Q: Which surface does the binder cover? The target is a RimI-like ribosomal protein S18 acetylase from Arthrobacter, and the binder is a nanobody.

Target: MERALRLRTPEDRDSGFLLDLFTSAAPGREFLPTSLLEMQQRAQHQQWSELWGGSGNVIVEFDGVPAGRIWTAWGTRDIRLVDIALLPAFRGAGLGGRLLGSICEAADIAGLDVRLAVARDNTGALALYQRSGFVAEEAGAVFLSLRRWHESTSAQAHRTS

Starting nanobody: QVQLVETGGGLVQAGGSLRLSCAASGSISSIYSMGWFRQAPGKEREFVATISRSGDLVYYADSVKGRFTISRDNGKNMVYLQMHSLKPEDTAIYYCAAGRRFISREEEDYDYWGQGTQVTVSS

This is the structural model for those sequences.
């Protein structure tokens, strides 16, 4: 019995939530001064907006409560998964997999691969991506570039029927 | 090539309810997202709601949140918009839309469109 996840456009009132999400997204950030966290979160947001555009950045709500954020950018050759993040209280119940699975299903229908970057020390996210069919494409010192090859709609139709 | 046909529009008093239906046919295996947009006289077409293929993700415009519910029946290739607490400002032509991409409020992300059904809410 699964409830639908609700998406919505980010608003100014979400600044505290997005800061909490940023802070919880990497180990050790919780020990930094708030002013530094705010500067880093703003810099990341600005960089991602410039690189990928803002239209794919949406808040994820569960039971009316902000739970996370997904940010996708849909190109002609592939989809960039810019971010997928949940607050700690919403982890461990399969929500990340539901969100990623939905993005990957849309990618398959559109005939597009999905690409992302993940910190090498983010073992939980890496495990999720590997279970979802992502493979390393390029290994940097800090980040891995991962790619998931799309599946044809005909293959998906046969598998589900 | 996907065809979308809306039904369920009509005249209703403020505070009333209507249920819109959208039947999809054709190459429906190529559809991920389905949703509703509306256009009031003299205004730009605006996003109302959209739903993922499985029904697991929904996305509502702020103006309809809590009053409208989108749902999907893949066995019948139908999408529904249940509208409650209707207001005169909900008066518009409602269009069903479908696309291959992830659910979105942007109309350019939808490849297929119905011809629309009129909803009129009187005071």
């Amino acid at each position: 019995m699964e409830r639908a996840l609700r998406l919505r456009t980010p608003e100014d009132r979400d600044s505290g939530f997005l800061l909490d999400l940023f802070t919880s997204a990497a180990p050790g950030r919780e020990f930094l001064p708030t002013s530094l966290l705010e500067m880093q979160q703003r810099a990341q947001h600005q960089q991602w907006s410039e690189l990928w555009g803002g239209s794919g950045n949406v808040i994820v709500e569960f039971d009316g409560v902000p739970a996370g954020r997904i940010w996708t950018a849909w190109g002609t050759r592939d989809i960039r998964l810019v971010d997928i993040a949940l607050l700690p209280a919403f982890r461990g119940a399969g929500l990340g997999g539901r969100l990623l699975g939905s993005i990957c299903e849309a990618a398959d229908i559109a005939g597009l691969d999905v690409r992302l970057a993940v910190a090498r020390d983010n073992t939980g996210a890496l495990a999720l991506y590997q279970r979802s069919g992502f493979v390393a494409e390029e290994a940097g010192a800090v980040f891995l570039s991962l790619r998931r090859w799309h599946e044809s709609t005909s293959a998906q139709a046969h598998r589900t029927s | 090539q996907v065809q979308l046909v809306e039904t369920g529009g009509g005249l209703v008093q403020a505070g009333g309810s209507l249920r819109l239906s959208c039947a999809a046919s054709g190459s429906i295996s190529s559809i991920y997202s389905m949703g509703w947009f509306r256009q009031a006289p003299g205004k730009e077409r605006e996003f109302v709601a959209t739903i993922s293929r499985s029904g697991d993700l929904v996305y509502y415009a702020d103006s309809v949140k809590g009053r409208f519910t989108i749902s999907r029946d893949n066995g019948k290739n139908m999408v529904y918009l249940q509208m409650h607490s209707l207001k005169p400002e909900d008066t518009a032509i409602y269009y069903c839309a479908a696309g291959r991409r992830f659910i979105s409020r942007e109309e350019e992300d939808y490849d297929y469109w119905g011809q629309g059904t009129q909803v009129t809410v009187s005071s």

A: It covers a strand near the target's N-terminus, around Leu5 and Leu7, a helix face running from Arg98 to Ala110, and nearby strand residues including Ile70 and Trp74. The nanobody's CDR2 pairs with the first strand, CDR1 lies against the helix, and CDR3 reaches both. Numbering is sequential along each chain, with no antibody scheme. All structures and outcomes here are computed predictions of the interface, not measurements.

Q: Each round alters the template, meaning the best design so far. What do the CDR3 replacements R100Q and I103L do?

A: Together they outperform the starting design in silico and become the template. Binder Arg100 rests against target Ile109, while Gln100 also reaches Ala110. Leu103 touches target Leu7, as Ile103 does. A shorter, uncharged side chain may suit the nonpolar end of the helix, but neither replacement can be credited alone.

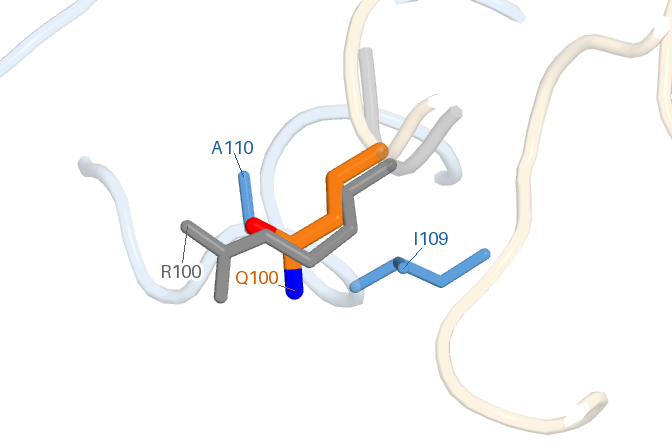
R100Q beside target Ile109 and Ala110, with the old side chain gray, the new one orange and target residues blue. These views use one predicted model apiece and draw its polar contacts as dashes; the text counts only contacts that most of the models share.

Q: What about Y32W in CDR1 with D56E in CDR2?

A: The pair scores far below the template. Binder Tyr32 lies along target Ser102, Glu105, Ala106 and Ile109, hydrogen bonding to the Ser102 backbone. Trp32 covers the same residues but bonds to Glu105 instead. Glu56 retains Asp56's salt bridge to target Arg98. Elsewhere, binder Arg53 loses its salt bridge to Glu105 and binder Phe102 leaves Ala106, so the larger ring may disturb its neighbors.

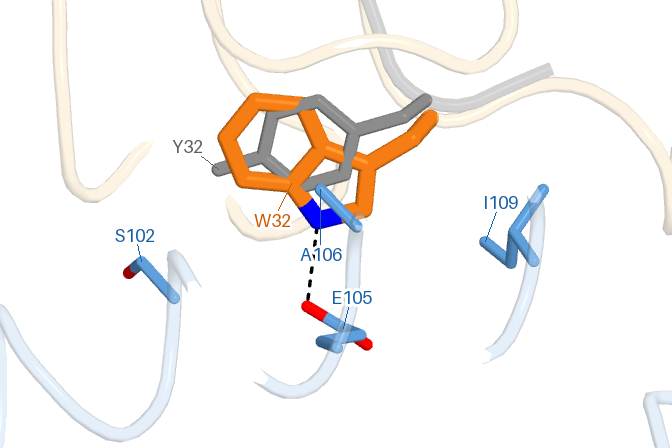
Y32W with target Ser102, Glu105, Ala106 and Ile109.

Q: And Y59W in CDR2?

A: This is a better predicted binder, and it becomes the template. Both rings lie against target Leu7, Arg8 and Val58, but tryptophan gives up tyrosine's hydrogen bond to target Thr9. Its broader face probably covers this patch well enough to outweigh that loss.

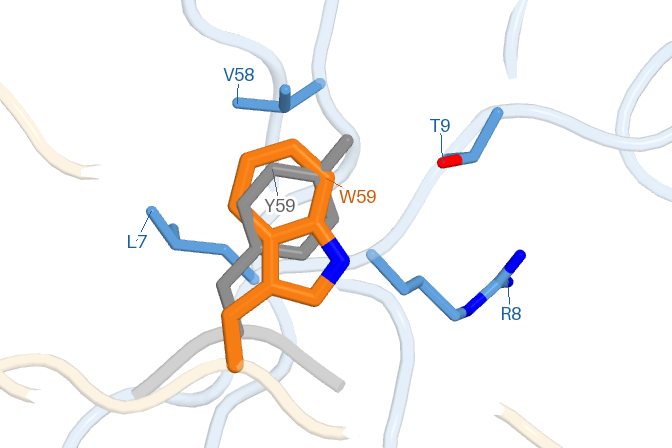
Y59W with target Leu7, Arg8, Thr9 and Val58.

Q: How does Y32L fare?

A: It comes out behind in the prediction. Binder Leu32 keeps target Ala106 and Ile109 and picks up Trp74, but gives up Ser102 and Glu105. Despite some new CDR2 contacts, binder Arg53 loses its hold on Glu105 and binder Arg101 leaves Trp74. A branched side chain seems to span the helix less well than a flat ring.

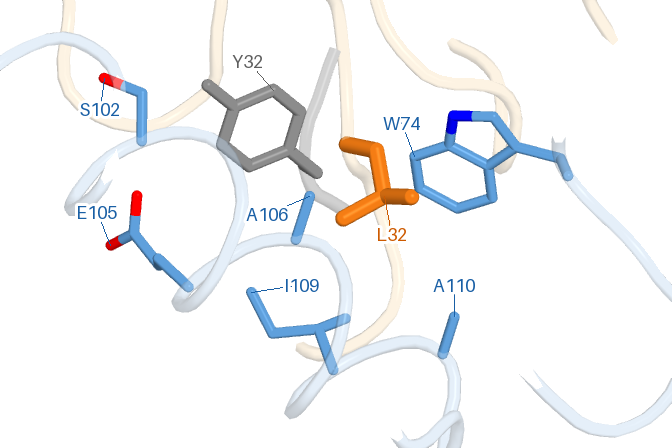
Y32L amid target Trp74, Ser102, Glu105, Ala106 and Ile109.

Q: What happens with Y32Q?

A: It underperforms the template by a wide margin in silico. Of tyrosine's target partners, binder Gln32 retains only Ala106 and Ile109, and the hydrogen bond disappears. Binder Phe102 also loses target Leu7. A flexible, polar amide is probably a poor cover for this partly nonpolar surface.

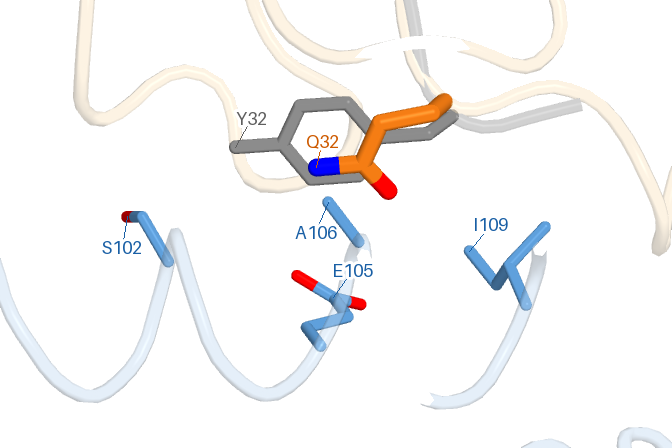
Y32Q with target Ser102, Glu105, Ala106 and Ile109.

Q: What if Y32L is combined with R101W and F102L in CDR3?

A: The result is a much poorer predicted binder. It has no reliable docked position, so its contacts are unknown. In the template, binder Arg101 leans on target Trp74, and Phe102 nestles among target Leu7, Ile70, Trp74, Ser102, Ile103 and Ala106. Losing that ring along with Tyr32's may remove too much nonpolar contact, though Trp101 could also contribute.

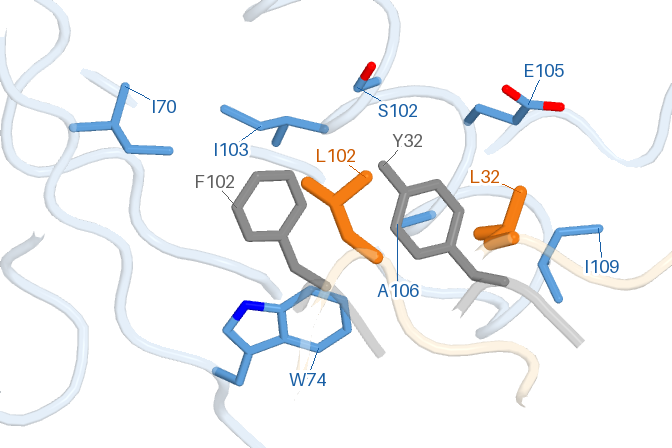
F102L and Y32L with target Ile70, Trp74, Ser102, Ile103, Ala106 and Ile109.

Q: What comes of S29F and S30K in CDR1, together with D56N?

A: They fall far behind in the prediction, and the binder's placement is uncertain. The original serines only graze target Ile109, whereas binder Asp56 pairs with the backbone of target Leu5 and forms the salt bridge to Arg98. Neutral asparagine cannot supply that charge, a plausible cause, but the CDR1 replacements may matter too.

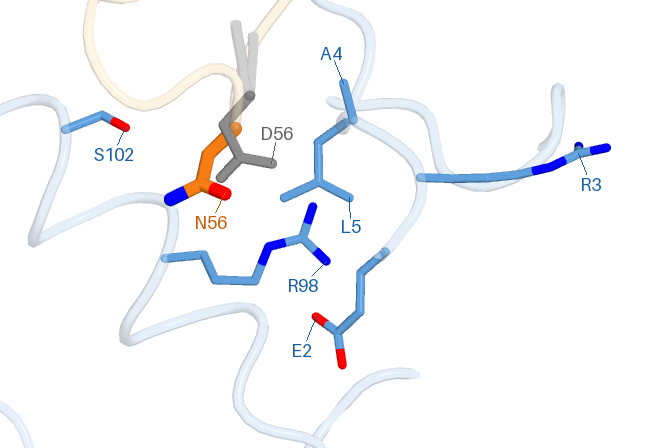
D56N near target Glu2, Leu5 and Arg98.

Q: And Y32W paired with V58R in CDR2?

A: This variant scores below the template. Binder Arg58 keeps valine's backbone hydrogen bonds to target Leu5 and Leu7, trading contact with Arg6 for Ala4 and a salt bridge to Glu2. Trp32 again bonds to target Glu105 instead of Ser102, and binder Arg53 again loses its salt bridge. That recurrence suggests tryptophan competes with Arg53 for Glu105; Arg58's own effect remains unclear.

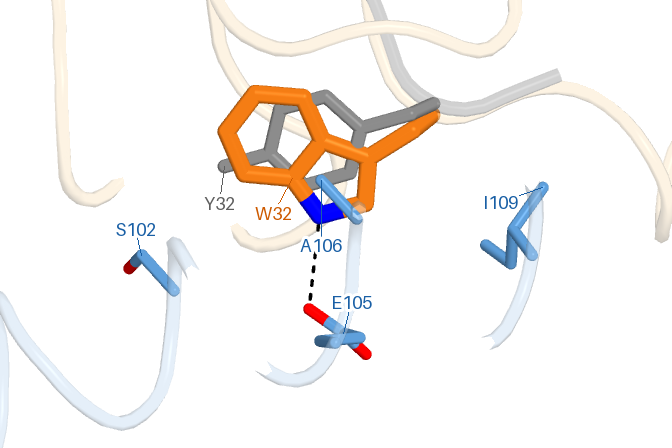
Y32W against target Ser102, Glu105, Ala106 and Ile109.

Q: What does F102V do by itself?

A: In silico, it underperforms heavily. Of the target pocket surrounding phenylalanine, binder Val102 touches only Trp74. Valine is hydrophobic too, but apparently too short to reach Leu7, Ile70 and the helix. A new hydrogen bond from binder Trp59 to the target Leu7 backbone does not make up the difference.

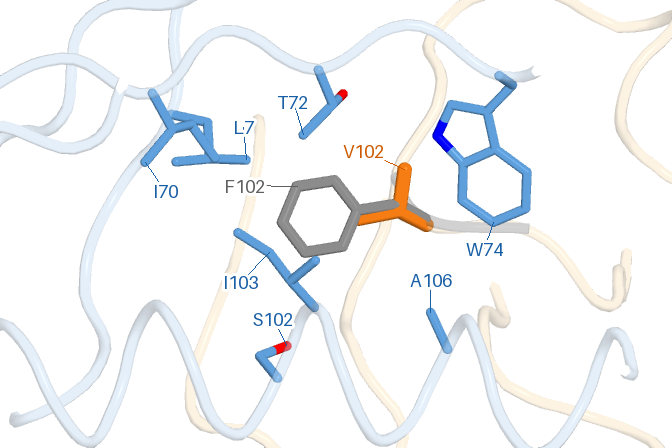
F102V among target Leu7, Ile70, Trp74, Ser102, Ile103 and Ala106.

Q: How about D56F with R101H?

A: They score far below the template, and no dependable arrangement of the complex emerges. Binder Phe56 cannot replace aspartate's charge pairing with target Arg98, and His101 may not lie against target Trp74 as the longer arginine does. Either could be responsible.

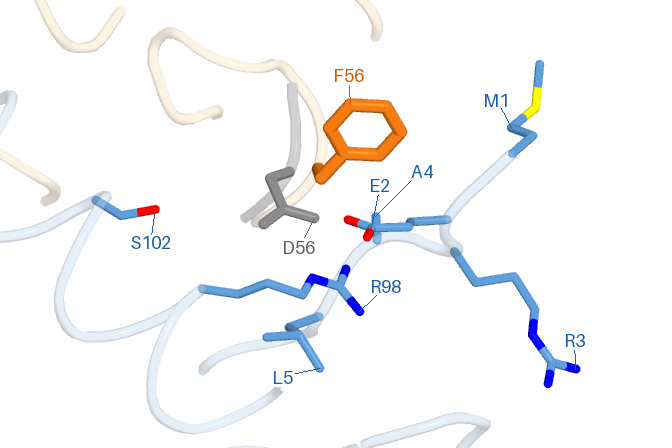
D56F, with the variant laid onto the earlier design's pose, near target Glu2, Leu5 and Arg98.

Q: What about L57I with W59Y, both in CDR2?

A: The combination is a poorer predicted binder. Binder Ile57 keeps leucine's contact with target Leu5 but exchanges Ser102 for Leu7, and binder Phe102 loses target Ala106. Tyr59 restores the hydrogen bond to target Thr9. The outcome fits the earlier preference for tryptophan, although Ile57 may share in the loss.

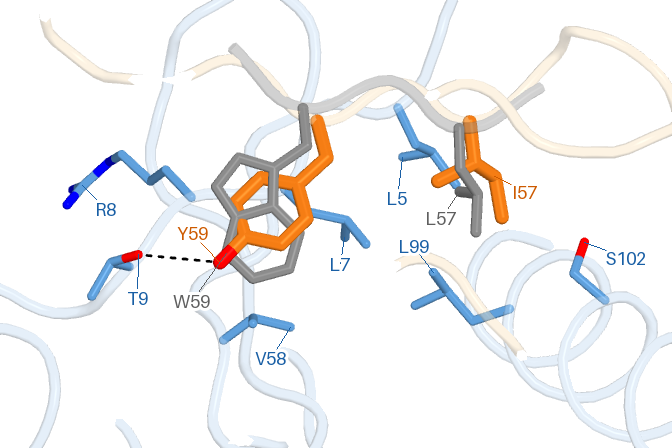
W59Y and L57I with target Leu5, Leu7, Arg8, Thr9, Val58 and Ser102.

Q: And Q100V with F102L?

A: The prediction puts them behind the template. Binder Val100 only brushes target Ile109 and Ala110, where glutamine makes firm contact. Binder Leu102 holds target Trp74, Ile103 and Ala106 but misses Leu7, Ile70 and Ser102. Both side chains are shorter than those they replace, which probably loosens the fit.

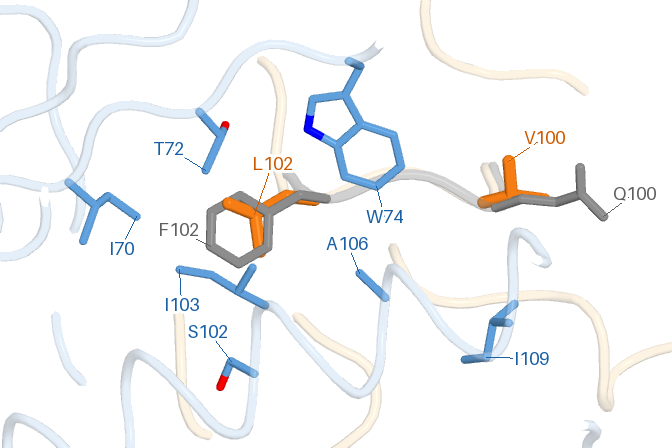
F102L and Q100V with target Ile70, Trp74, Ser102, Ile103, Ala106 and Ile109.

Q: What is the effect of D56G?

A: It comes out far behind in the prediction. Binder Gly56 preserves the backbone hydrogen bond to target Leu5 but has no side chain to pair with Arg98. Removing the possible repulsion between aspartate and target Glu2 does not compensate. This suggests the salt bridge is valuable, though glycine's flexibility may also hurt.

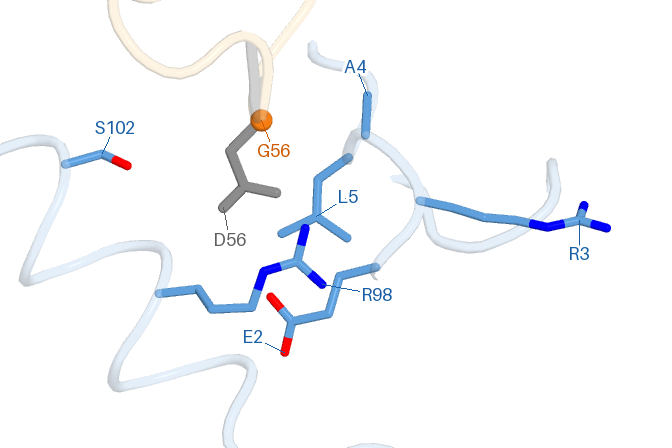
D56G beside target Glu2, Leu5 and Arg98.

Q: How does F102L fare alongside L103H?

A: This design scores well below the template. Here binder Leu102 reaches only target Ser102 and Ile103. Binder His103 keeps target Leu7 and adds Val58, while binder Leu57 gains Leu7 and Arg105 bonds to target Thr9. Those gains seem insufficient for an underfilled pocket, and polar histidine may also suit its hydrophobic neighbors less than leucine does.

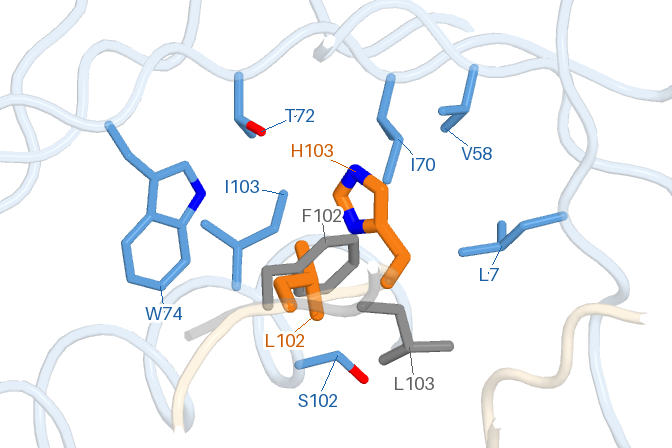
F102L and L103H with target Leu7, Val58, Ile70, Trp74, Ser102 and Ile103.

Q: What about I31L in CDR1?

A: It is a far poorer predicted binder. Binder Ile31 only skims target Ile109, and Leu31 has no lasting target contact. Binder Arg53 loses Ile109, while Arg105 gains a hydrogen bond to target Thr9. These shifts hardly explain so large a drop; isoleucine may help shape the loop.

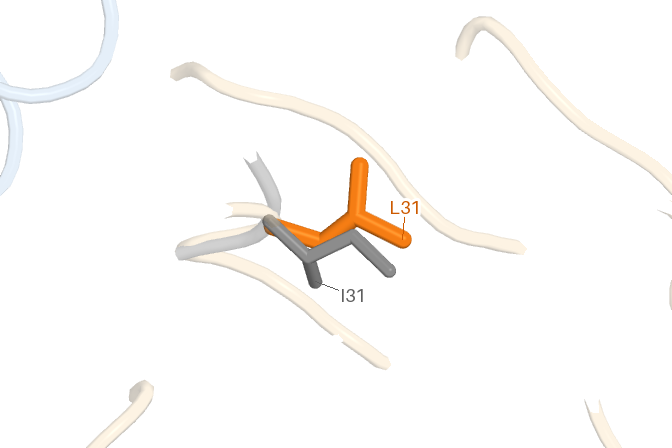
I31L, with no target residue close enough to be drawn.

Q: And Y32F and S33T in CDR1, with R105P in CDR3?

A: They outperform the template in silico and are carried forward. Binder Phe32 keeps tyrosine's footprint on target Ser102, Glu105, Ala106 and Ile109 without the hydrogen bond, suggesting the ring matters more than its hydroxyl. Position 33 has no stable target contact either way, and Pro105, like arginine, only grazes target Thr9. Binder Leu57 gains target Leu7 and Trp59 gains Thr9, while Phe102 loses Ala106. The loops may settle differently, but no single replacement can take the credit.

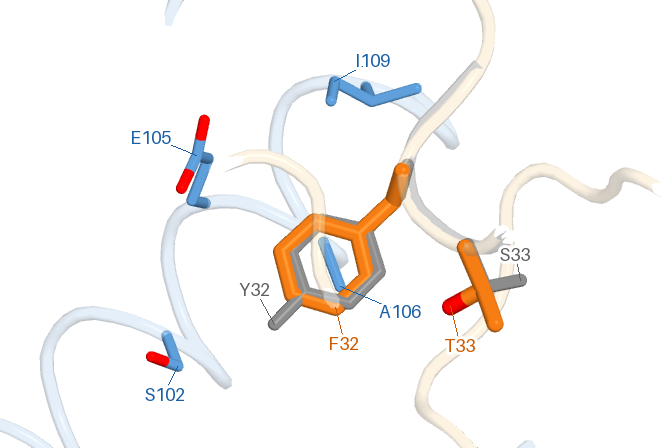
Y32F and S33T with target Ser102, Glu105, Ala106 and Ile109.

Q: Which design is best overall?

A: The one just described, carrying Y32F, S33T, Y59W, R100Q, I103L and R105P. It scores far above the starting nanobody, and its interface is predicted with confidence.

Final nanobody: QVQLVETGGGLVQAGGSLRLSCAASGSISSIFTMGWFRQAPGKEREFVATISRSGDLVWYADSVKGRFTISRDNGKNMVYLQMHSLKPEDTAIYYCAAGQRFLSPEEEDYDYWGQGTQVTVSS

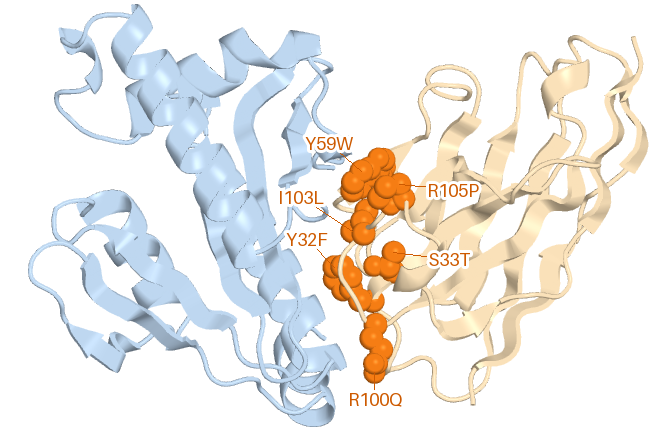
The whole final complex, with the target pale blue, the binder pale orange and side chains that differ from the start as orange spheres.

Q: What does this target want from a binder?

A: The predictions favor aromatic rings at three binder positions: phenylalanine at 102 in the pocket lined by target Leu7, Ile70, Trp74 and Ile103, phenylalanine or tyrosine at 32 along the helix, and tryptophan at 59 over target Leu7, Arg8 and Val58.

Around these, the favored designs keep CDR2's backbone pairing with target Leu5 and Leu7, plus salt bridges from binder Asp56 to target Arg98 and from binder Arg53 to target Glu105. Binder Gln100 by the helix end and Leu103 against target Leu7 are favored as a pair.

The predictions argue against smaller side chains at binder position 102, leucine or glutamine at 32, and leucine in place of Ile31. They also disfavor designs with Trp32 or without Asp56, although only glycine stands as a lone replacement at 56. An added hydrogen bond or salt bridge is no guarantee of better predicted binding, especially when it comes at the cost of existing contacts.